The target is an antibiotic biosynthesis monooxygenase from Rhodobacterales, or possibly one domain of it: MIYLVAMHRAHPGCEGVLKQSLVALIAPTRAEAGCIRYELHEARGHPGRFLFYEVWETQAHLDAHAASAHLAAYNETSRDWIAATELLPLDFVA

The starting binder is a nanobody (VHH), numbered sequentially along its chain: QVQLVETGGGLVQPGGSLRLSCTASGFTVRDNYMTWYRQAPGKQRELVAVIYPNSDKTNYTDSVRGRFTISRDNTKNMVYLQMNSLKPEDTAVYYCNVVGNDSWGQGTQVTVSS

Structure prediction before any mutation:
């Protein structure tokens, strides 16, 4: 099991457009082999600060996701909306 | 399924005008962020303009601000780009898209002769 958090922060004024682009990743990502969880949250009180919680069966499945066509398309245009991205790999505790 | 068909490109002299059209199907342009992008040979595709859902709010890249106008017709499900005061550096293939869509139409070529 692979657990991670991916955090994205929009440029000022790009909060809504980034949200639409991130929501569009949900359905195709959840259809990928090995996708156990793929959940998007926006920080309460902080518009434009988004968090994905991701659970993947294996590292190979996560690598295939990183190479997917829908993620590649998202990466091409997301530079217009995103000020910062941070990935936080997780260990399961309880 | 999402489809976007761009038309209206052509050859124009510097200082000229063109109006590009985007016919959208499979979704409602009113309810979505709609964009125009352009790609010159050997360059990355770059954002030109965006129009906000359910409003007339717009934004533009600096190099086109004041010269280009994005608009839409919700009854025809179409998006437009009015391009005025065209410059040779505006030469590119122009693409319309809805934010989140992972594919591009054929685009429409705009050529501004120097």

The site is helical, made up of target G16, V17, Q20, S21 and A24 along one stretch, and A73, E76, T77, R79, D80 and W81 along another. All the structures and binding outcomes here are computed, not measured.

The nanobody's loops address the first stretch. N32 and Y33 in CDR1 and V99 in CDR3 gather around target Q20, while Y52 in CDR2 reaches nearby G13. The framework covers the second: Y37 meets target T77 and D80, R45 meets E76 and R79, L47 lies on D80 and W81, and W104 meets E76 and T77. Each mutant is built from, and compared with, the incumbent, the best design so far.

## Mutant 1

With Y52->W, V99->L and G100->K, the nanobody is predicted to bind far less strongly. It has no reliable placement on the target. Originally, Y52 hydrogen-bonds to the target's G13 backbone, V99 packs against V17, Q20 and S21, and G100 grazes S21 and A24. All three replacements are larger, so crowding is plausible, but we cannot say where.

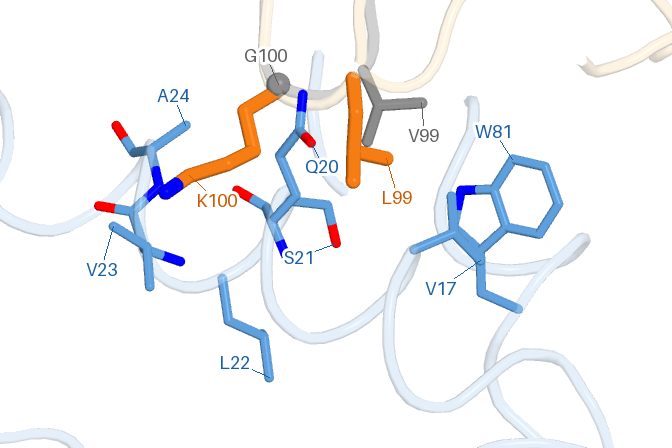
V99->L and G100->K overlaid on the earlier pose near target V17, Q20, S21 and A24, with old side chains gray, new ones orange and target residues blue. Only one of the repeated predictions is pictured each time, with dashes for its possible hydrogen bonds; the text goes by what most predictions agree on, which may be fewer bonds.

## Mutant 2

Y52->D gives a tighter predicted binder than the incumbent. The tyrosine's hydrogen bond to target G13 goes, and the aspartate makes no lasting contact in its place. That bond is apparently dispensable, though the contacts do not explain the gain. D52 is carried forward.

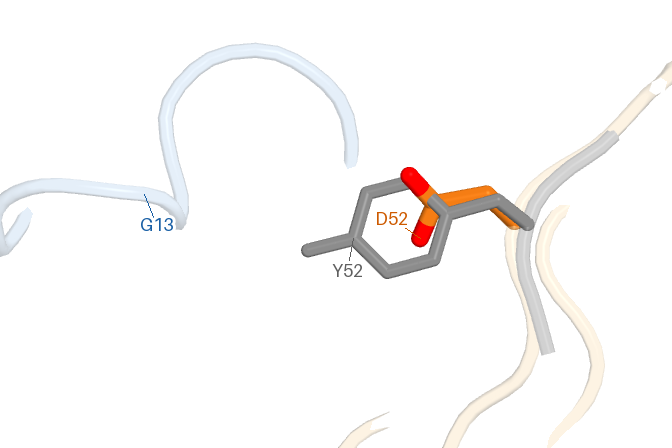
Y52->D beside target G13.

## Mutant 3

Together, T35->L, V99->Y and G100->F badly hurt predicted binding. T35 in CDR1 normally rests on target W81, and the two CDR3 residues face the helix bearing S21. No convincing complex forms with the replacements, perhaps because there is too little room for a leucine and two aromatic rings.

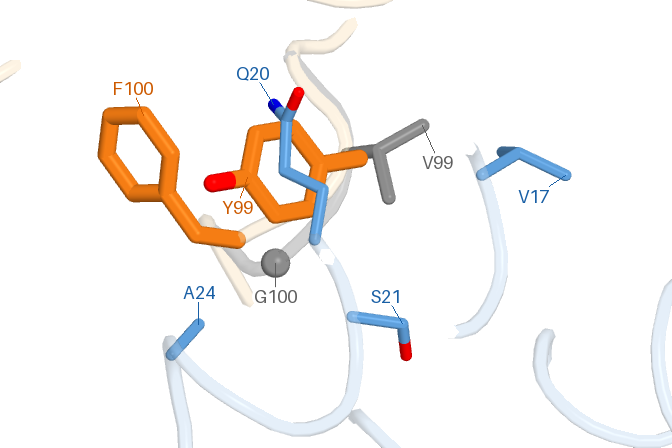
V99->Y and G100->F overlaid on the earlier pose, with target V17, Q20, S21 and A24.

## Mutant 4

Given Y33->P, V50->L and V98->S, the nanobody is expected to bind much more weakly. Its position becomes uncertain. Y33 had packed on target G16, V17 and Q20 and hydrogen-bonded to Q20 through a backbone contact; proline removes the ring and constrains the main chain. That makes it a suspect, although V50 in CDR2 and V98 in CDR3, which only brushed target W81 and Q20 respectively, may also matter.

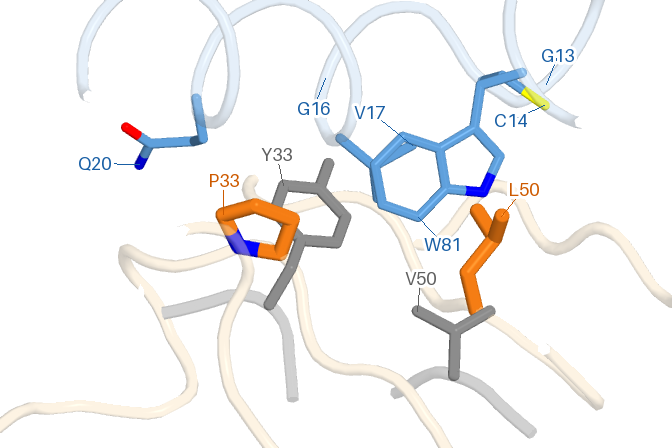
Y33->P and V50->L near target G16, V17, Q20 and W81.

## Mutant 5

The combination Y33->L, V98->A and G100->Y is a far looser binder in the model. No dependable pose emerges. Leucine is hydrophobic but lacks the flat face that Y33 lays over target G16 and V17. Meanwhile, position 98 shrinks beside target Q20 and position 100 gains a ring beside S21 and A24, so the causes cannot be separated.

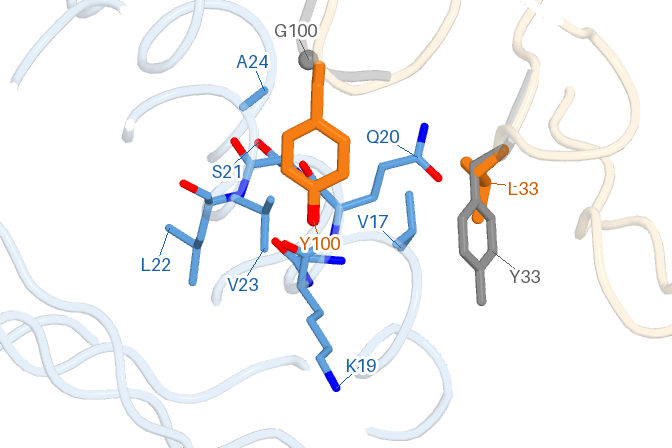
Y33->L and G100->Y overlaid on the earlier pose, with target V17, Q20, S21 and A24.

## Mutant 6

Y33->F, S55->T and D102->G together help predicted binding. F33 keeps the packing on target G16, V17 and Q20 and the backbone hydrogen bond to Q20, so the hydroxyl seems unnecessary. Position 55 in CDR2 has no steady contact before or after. In CDR3, D102 had skimmed target H70 and A73, while glycine skims only A73. Elsewhere, binder V50 now packs against target W81.

No single mutation can take the credit, and all three join D52 in the new incumbent.

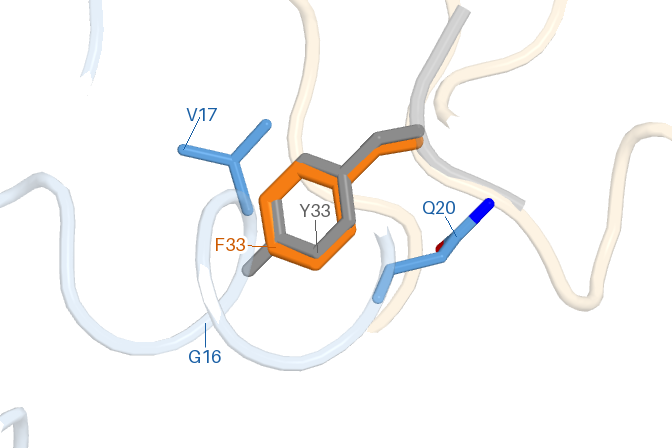
Y33->F against target G16, V17 and Q20.

## Mutant 7

If we make F33->R, V50->P and V98->R, predicted binding is far weaker. The model cannot place this nanobody with confidence. A flexible cation probably suits target G16 and V17 less well than a ring, proline may distort the strand that meets W81, and position 98 acquires bulk and charge near Q20.

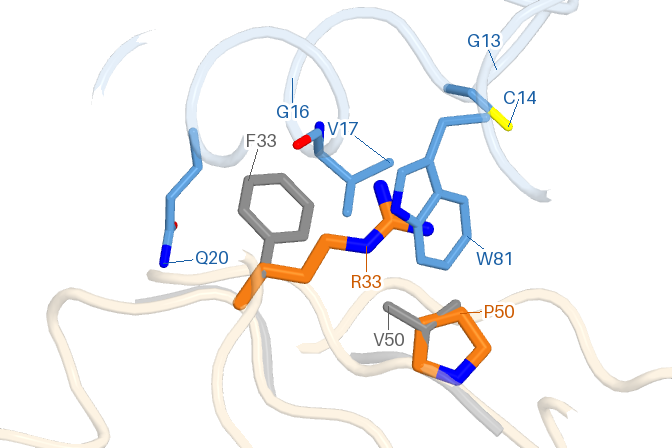
F33->R and V50->P overlaid on the earlier pose, with target G16, V17, Q20 and W81.

## Mutant 8

F33->A, T35->A and G102->S yield a much looser predicted binder. The complex is no longer well defined. The alanines cut away side chains that packed on both parts of the site, F33 around target V17 and T35 on W81. Lost packing is a reasonable explanation, though the serine near target A73 may contribute.

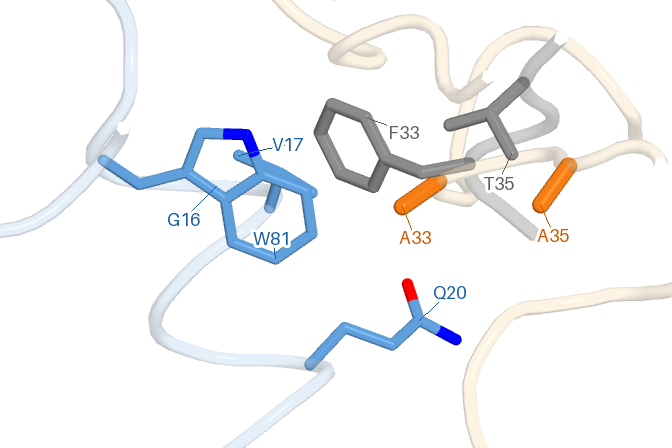
F33->A and T35->A, with target G16, V17, Q20 and W81.

## Mutant 9

G100->E severely hurts predicted binding. The incumbent's glycine only grazes target A24, yet replacing it alone leaves no trustworthy pose. There may be no space for a side chain against this helix, or CDR3 may need a backbone conformation that glycine adopts easily. Either would fit the earlier lysine and aromatic replacements, although charge could add to the cost here.

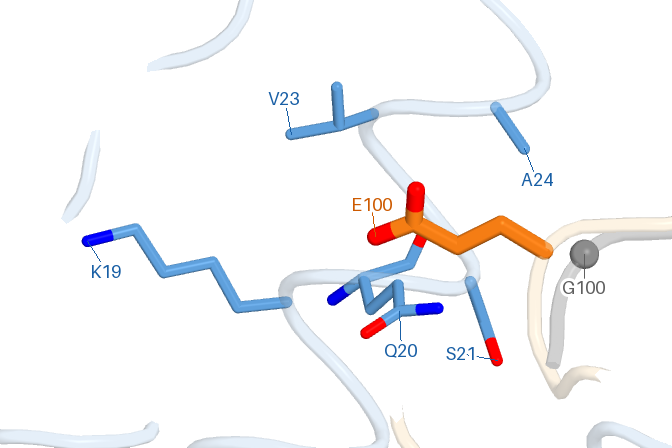
G100->E overlaid on the earlier pose, with target Q20, S21 and A24.

## Mutant 10

Carrying D31->E, F33->V and V99->I, the nanobody is computed to bind far less strongly. It finds no settled orientation. D31 in CDR1 is only marginally in contact with target Q20, whereas F33 and V99 both pack on V17 and Q20. Shrinking one while enlarging the other may spoil their shared fit.

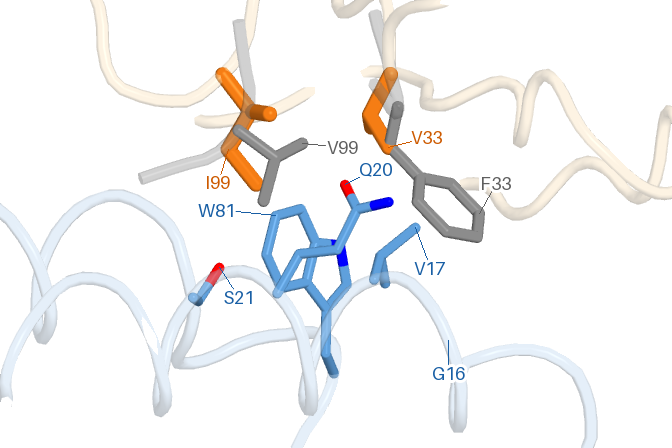
V99->I and F33->V around target G16, V17, Q20 and S21.

## Mutant 11

G102->K makes a much looser predicted binder than the incumbent. It still has a pose, and the lysine brushes target A73 just as the glycine did, so the contacts do not account for the drop. Length or positive charge could be responsible, but any side chain is not automatically fatal, since the starting design has aspartate here.

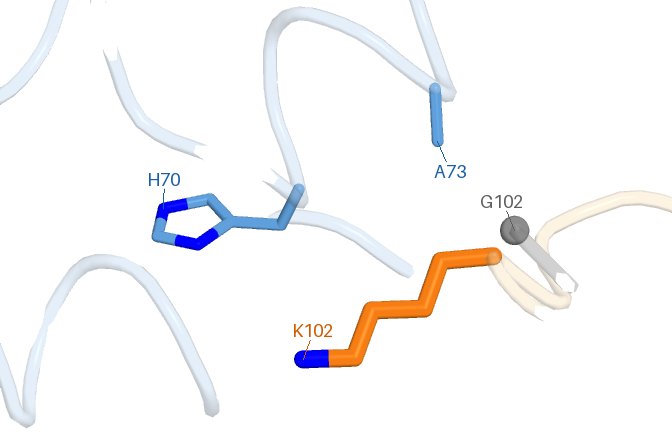
G102->K near target H70 and A73.

## Mutant 12

N32->G does great harm to predicted binding. The asparagine both hydrogen-bonds to target Q20 and packs against it, and with glycine the pose becomes unreliable. Amide side chains can each donate and accept hydrogen bonds, making them natural partners. This pairing probably anchors CDR1, though glycine may also loosen the loop itself.

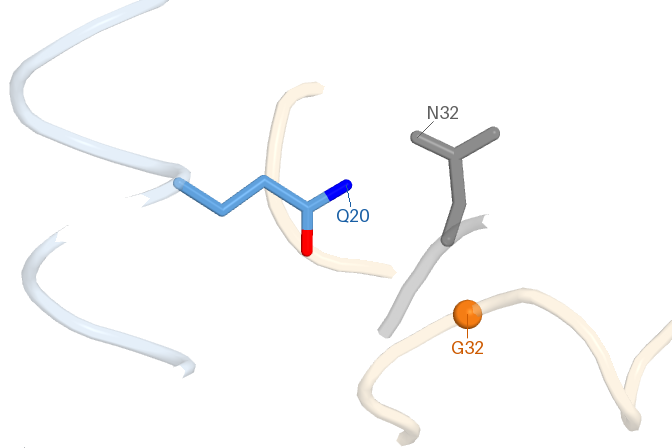
N32->G beside target Q20.

## Mutant 13

With T35->V, V99->I and G100->Y, we expect far weaker binding. No credible arrangement is found. The first two mutations are chemically modest, swapping a hydroxyl for a methyl beside target W81 and adding a carbon beside V17. Tyrosine near A24 is the likelier problem, given the sensitivity of binder position 100, but it is not isolated here.

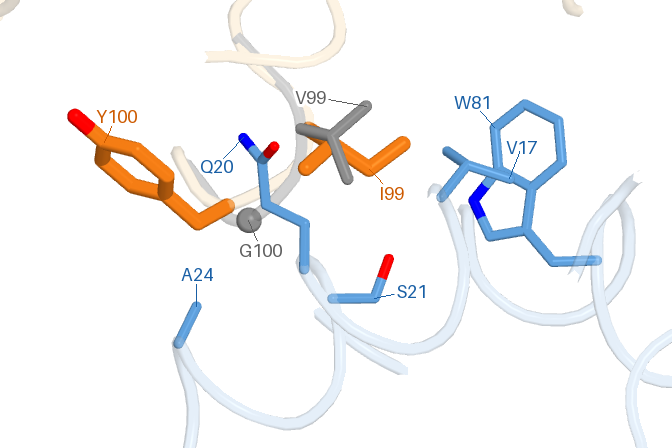
V99->I and G100->Y overlaid on the earlier pose, with target V17, Q20, S21 and A24.

## Mutant 14

D31->S is predicted to bind about as tightly as the incumbent. Serine, like aspartate, makes only a glancing contact with target Q20, suggesting that the negative charge contributes little at this edge of the interface. The incumbent keeps D31.

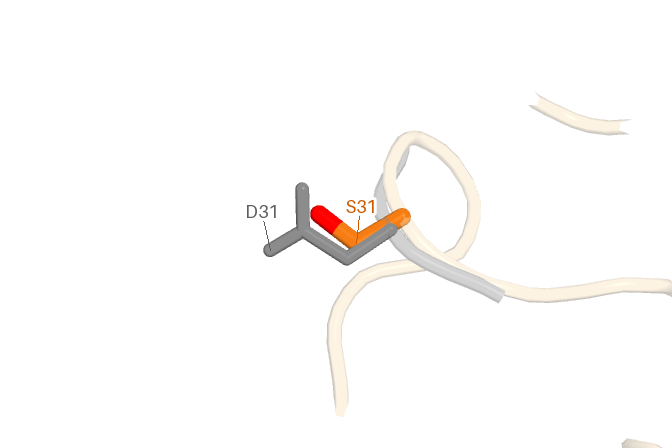
D31->S, with no target residue close enough to be drawn.

## Mutant 15

N32->I, F33->Y and G100->Y sharply hurt predicted binding. The binding mode is left unresolved. Tyrosine at 33 was accommodated in the starting design, so suspicion falls on the other two: isoleucine cannot replace the side-chain hydrogen bond to target Q20, and position 100 again loses its glycine beside A24.

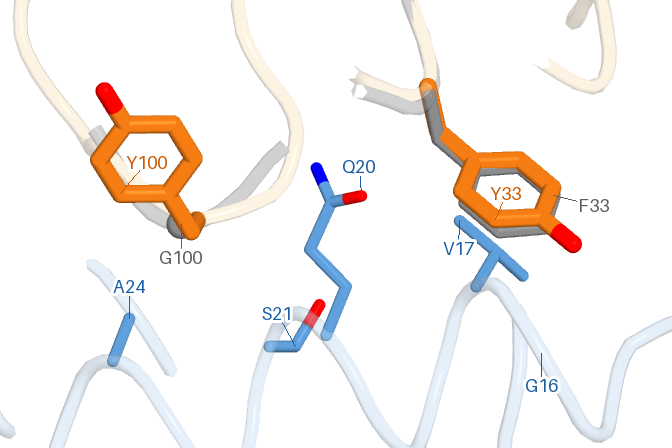
F33->Y and G100->Y, with target G16, V17, Q20, S21 and A24.

## Mutant 16

After F33->T, V50->L and G102->D, modelled binding is much weaker. The nanobody cannot be placed reliably. Aspartate near target A73 merely restores the starting residue. The likelier causes are threonine, which offers G16 and V17 far less surface than a ring, and leucine, which may fit W81 less well than valine.

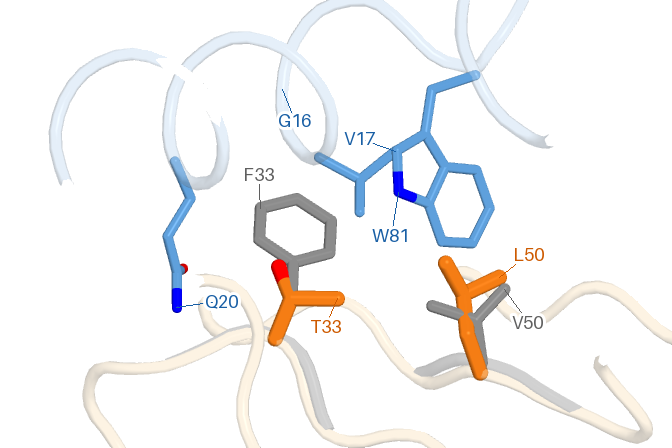
F33->T and V50->L overlaid on the earlier pose, with target G16, V17, Q20 and W81.

## Mutant 17

N32->D, F33->V and V99->G produce a far looser predicted binder. No clear pose remains, and all three positions had gripped target Q20. Aspartate keeps asparagine's shape but loses its side-chain donor, while valine and glycine probably leave gaps around V17.

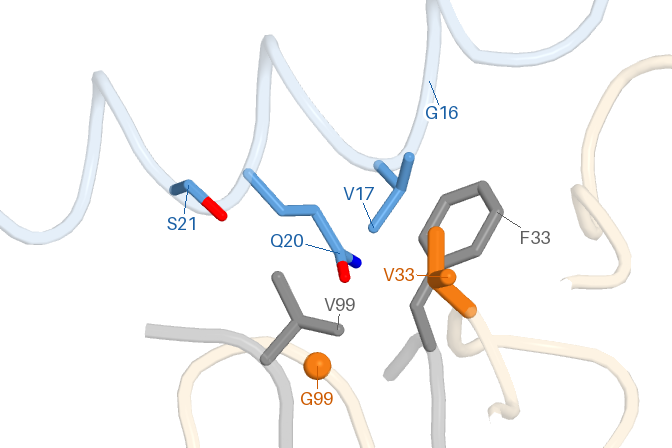
F33->V and V99->G near target G16, V17, Q20 and S21.

## Mutant 18

The set N32->Y, F33->L and V99->N strongly hurts predicted binding. Here too the placement is uncertain. The amide facing target Q20 becomes a bulky ring, the ring over G16 becomes aliphatic, and the valine against V17 becomes polar. Any of these could disturb the cluster.

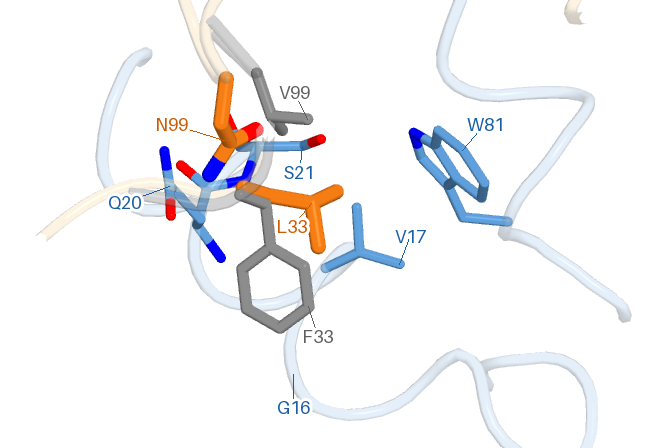
V99->N and F33->L overlaid on the earlier pose, with target G16, V17, Q20 and S21.

## The final design

The best design overall is mutant 6, which carries Y33->F, Y52->D, S55->T and D102->G: QVQLVETGGGLVQPGGSLRLSCTASGFTVRDNFMTWYRQAPGKQRELVAVIDPNTDKTNYTDSVRGRFTISRDNTKNMVYLQMNSLKPEDTAVYYCNVVGNGSWGQGTQVTVSS

It is predicted to bind far better than the starting nanobody, with a confidently modelled interface.

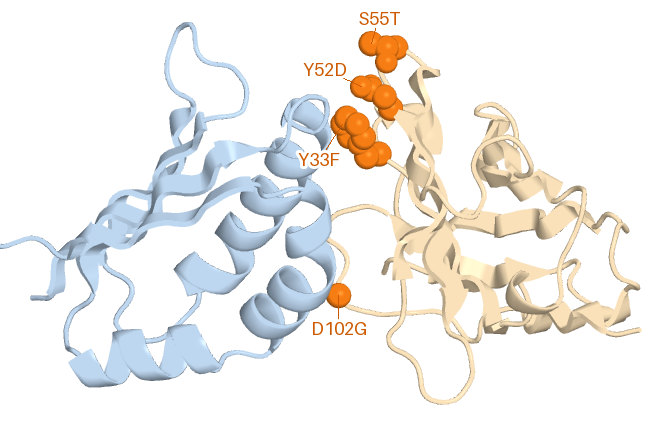
The final complex, with the target pale blue, the binder pale orange and side chains that differ from the start as orange spheres.

## What this target wants

The predictions favor a close fit around target Q20. Binder N32 supplies a hydrogen-bonding amide, F33 an aromatic face over G16 and V17, and V99 a compact hydrophobic group against V17 and S21. Both F33 and V99 also make backbone hydrogen bonds with Q20. The evidence is most direct for N32, since positions 33 and 99 were only changed alongside others.

On the other stretch, the favored design sets modest side chains, T35, L47 and V50, against target W81. Binder Y37 packs on T77 and hydrogen-bonds to D80, W104 also packs on T77, and R45 forms a salt bridge with E76. These framework residues were never varied, so their importance is inferred from contacts alone.

At the binder's edges, the predictions favor aspartate over tyrosine at 52 and accept aspartate or serine at 31. They favor keeping glycine at 100 and avoiding lysine at 102, even though both positions make only slight contact with the target. Above all, they argue against removing the amide at 32, adding bulk at 100, or remodelling several residues around target Q20 at once.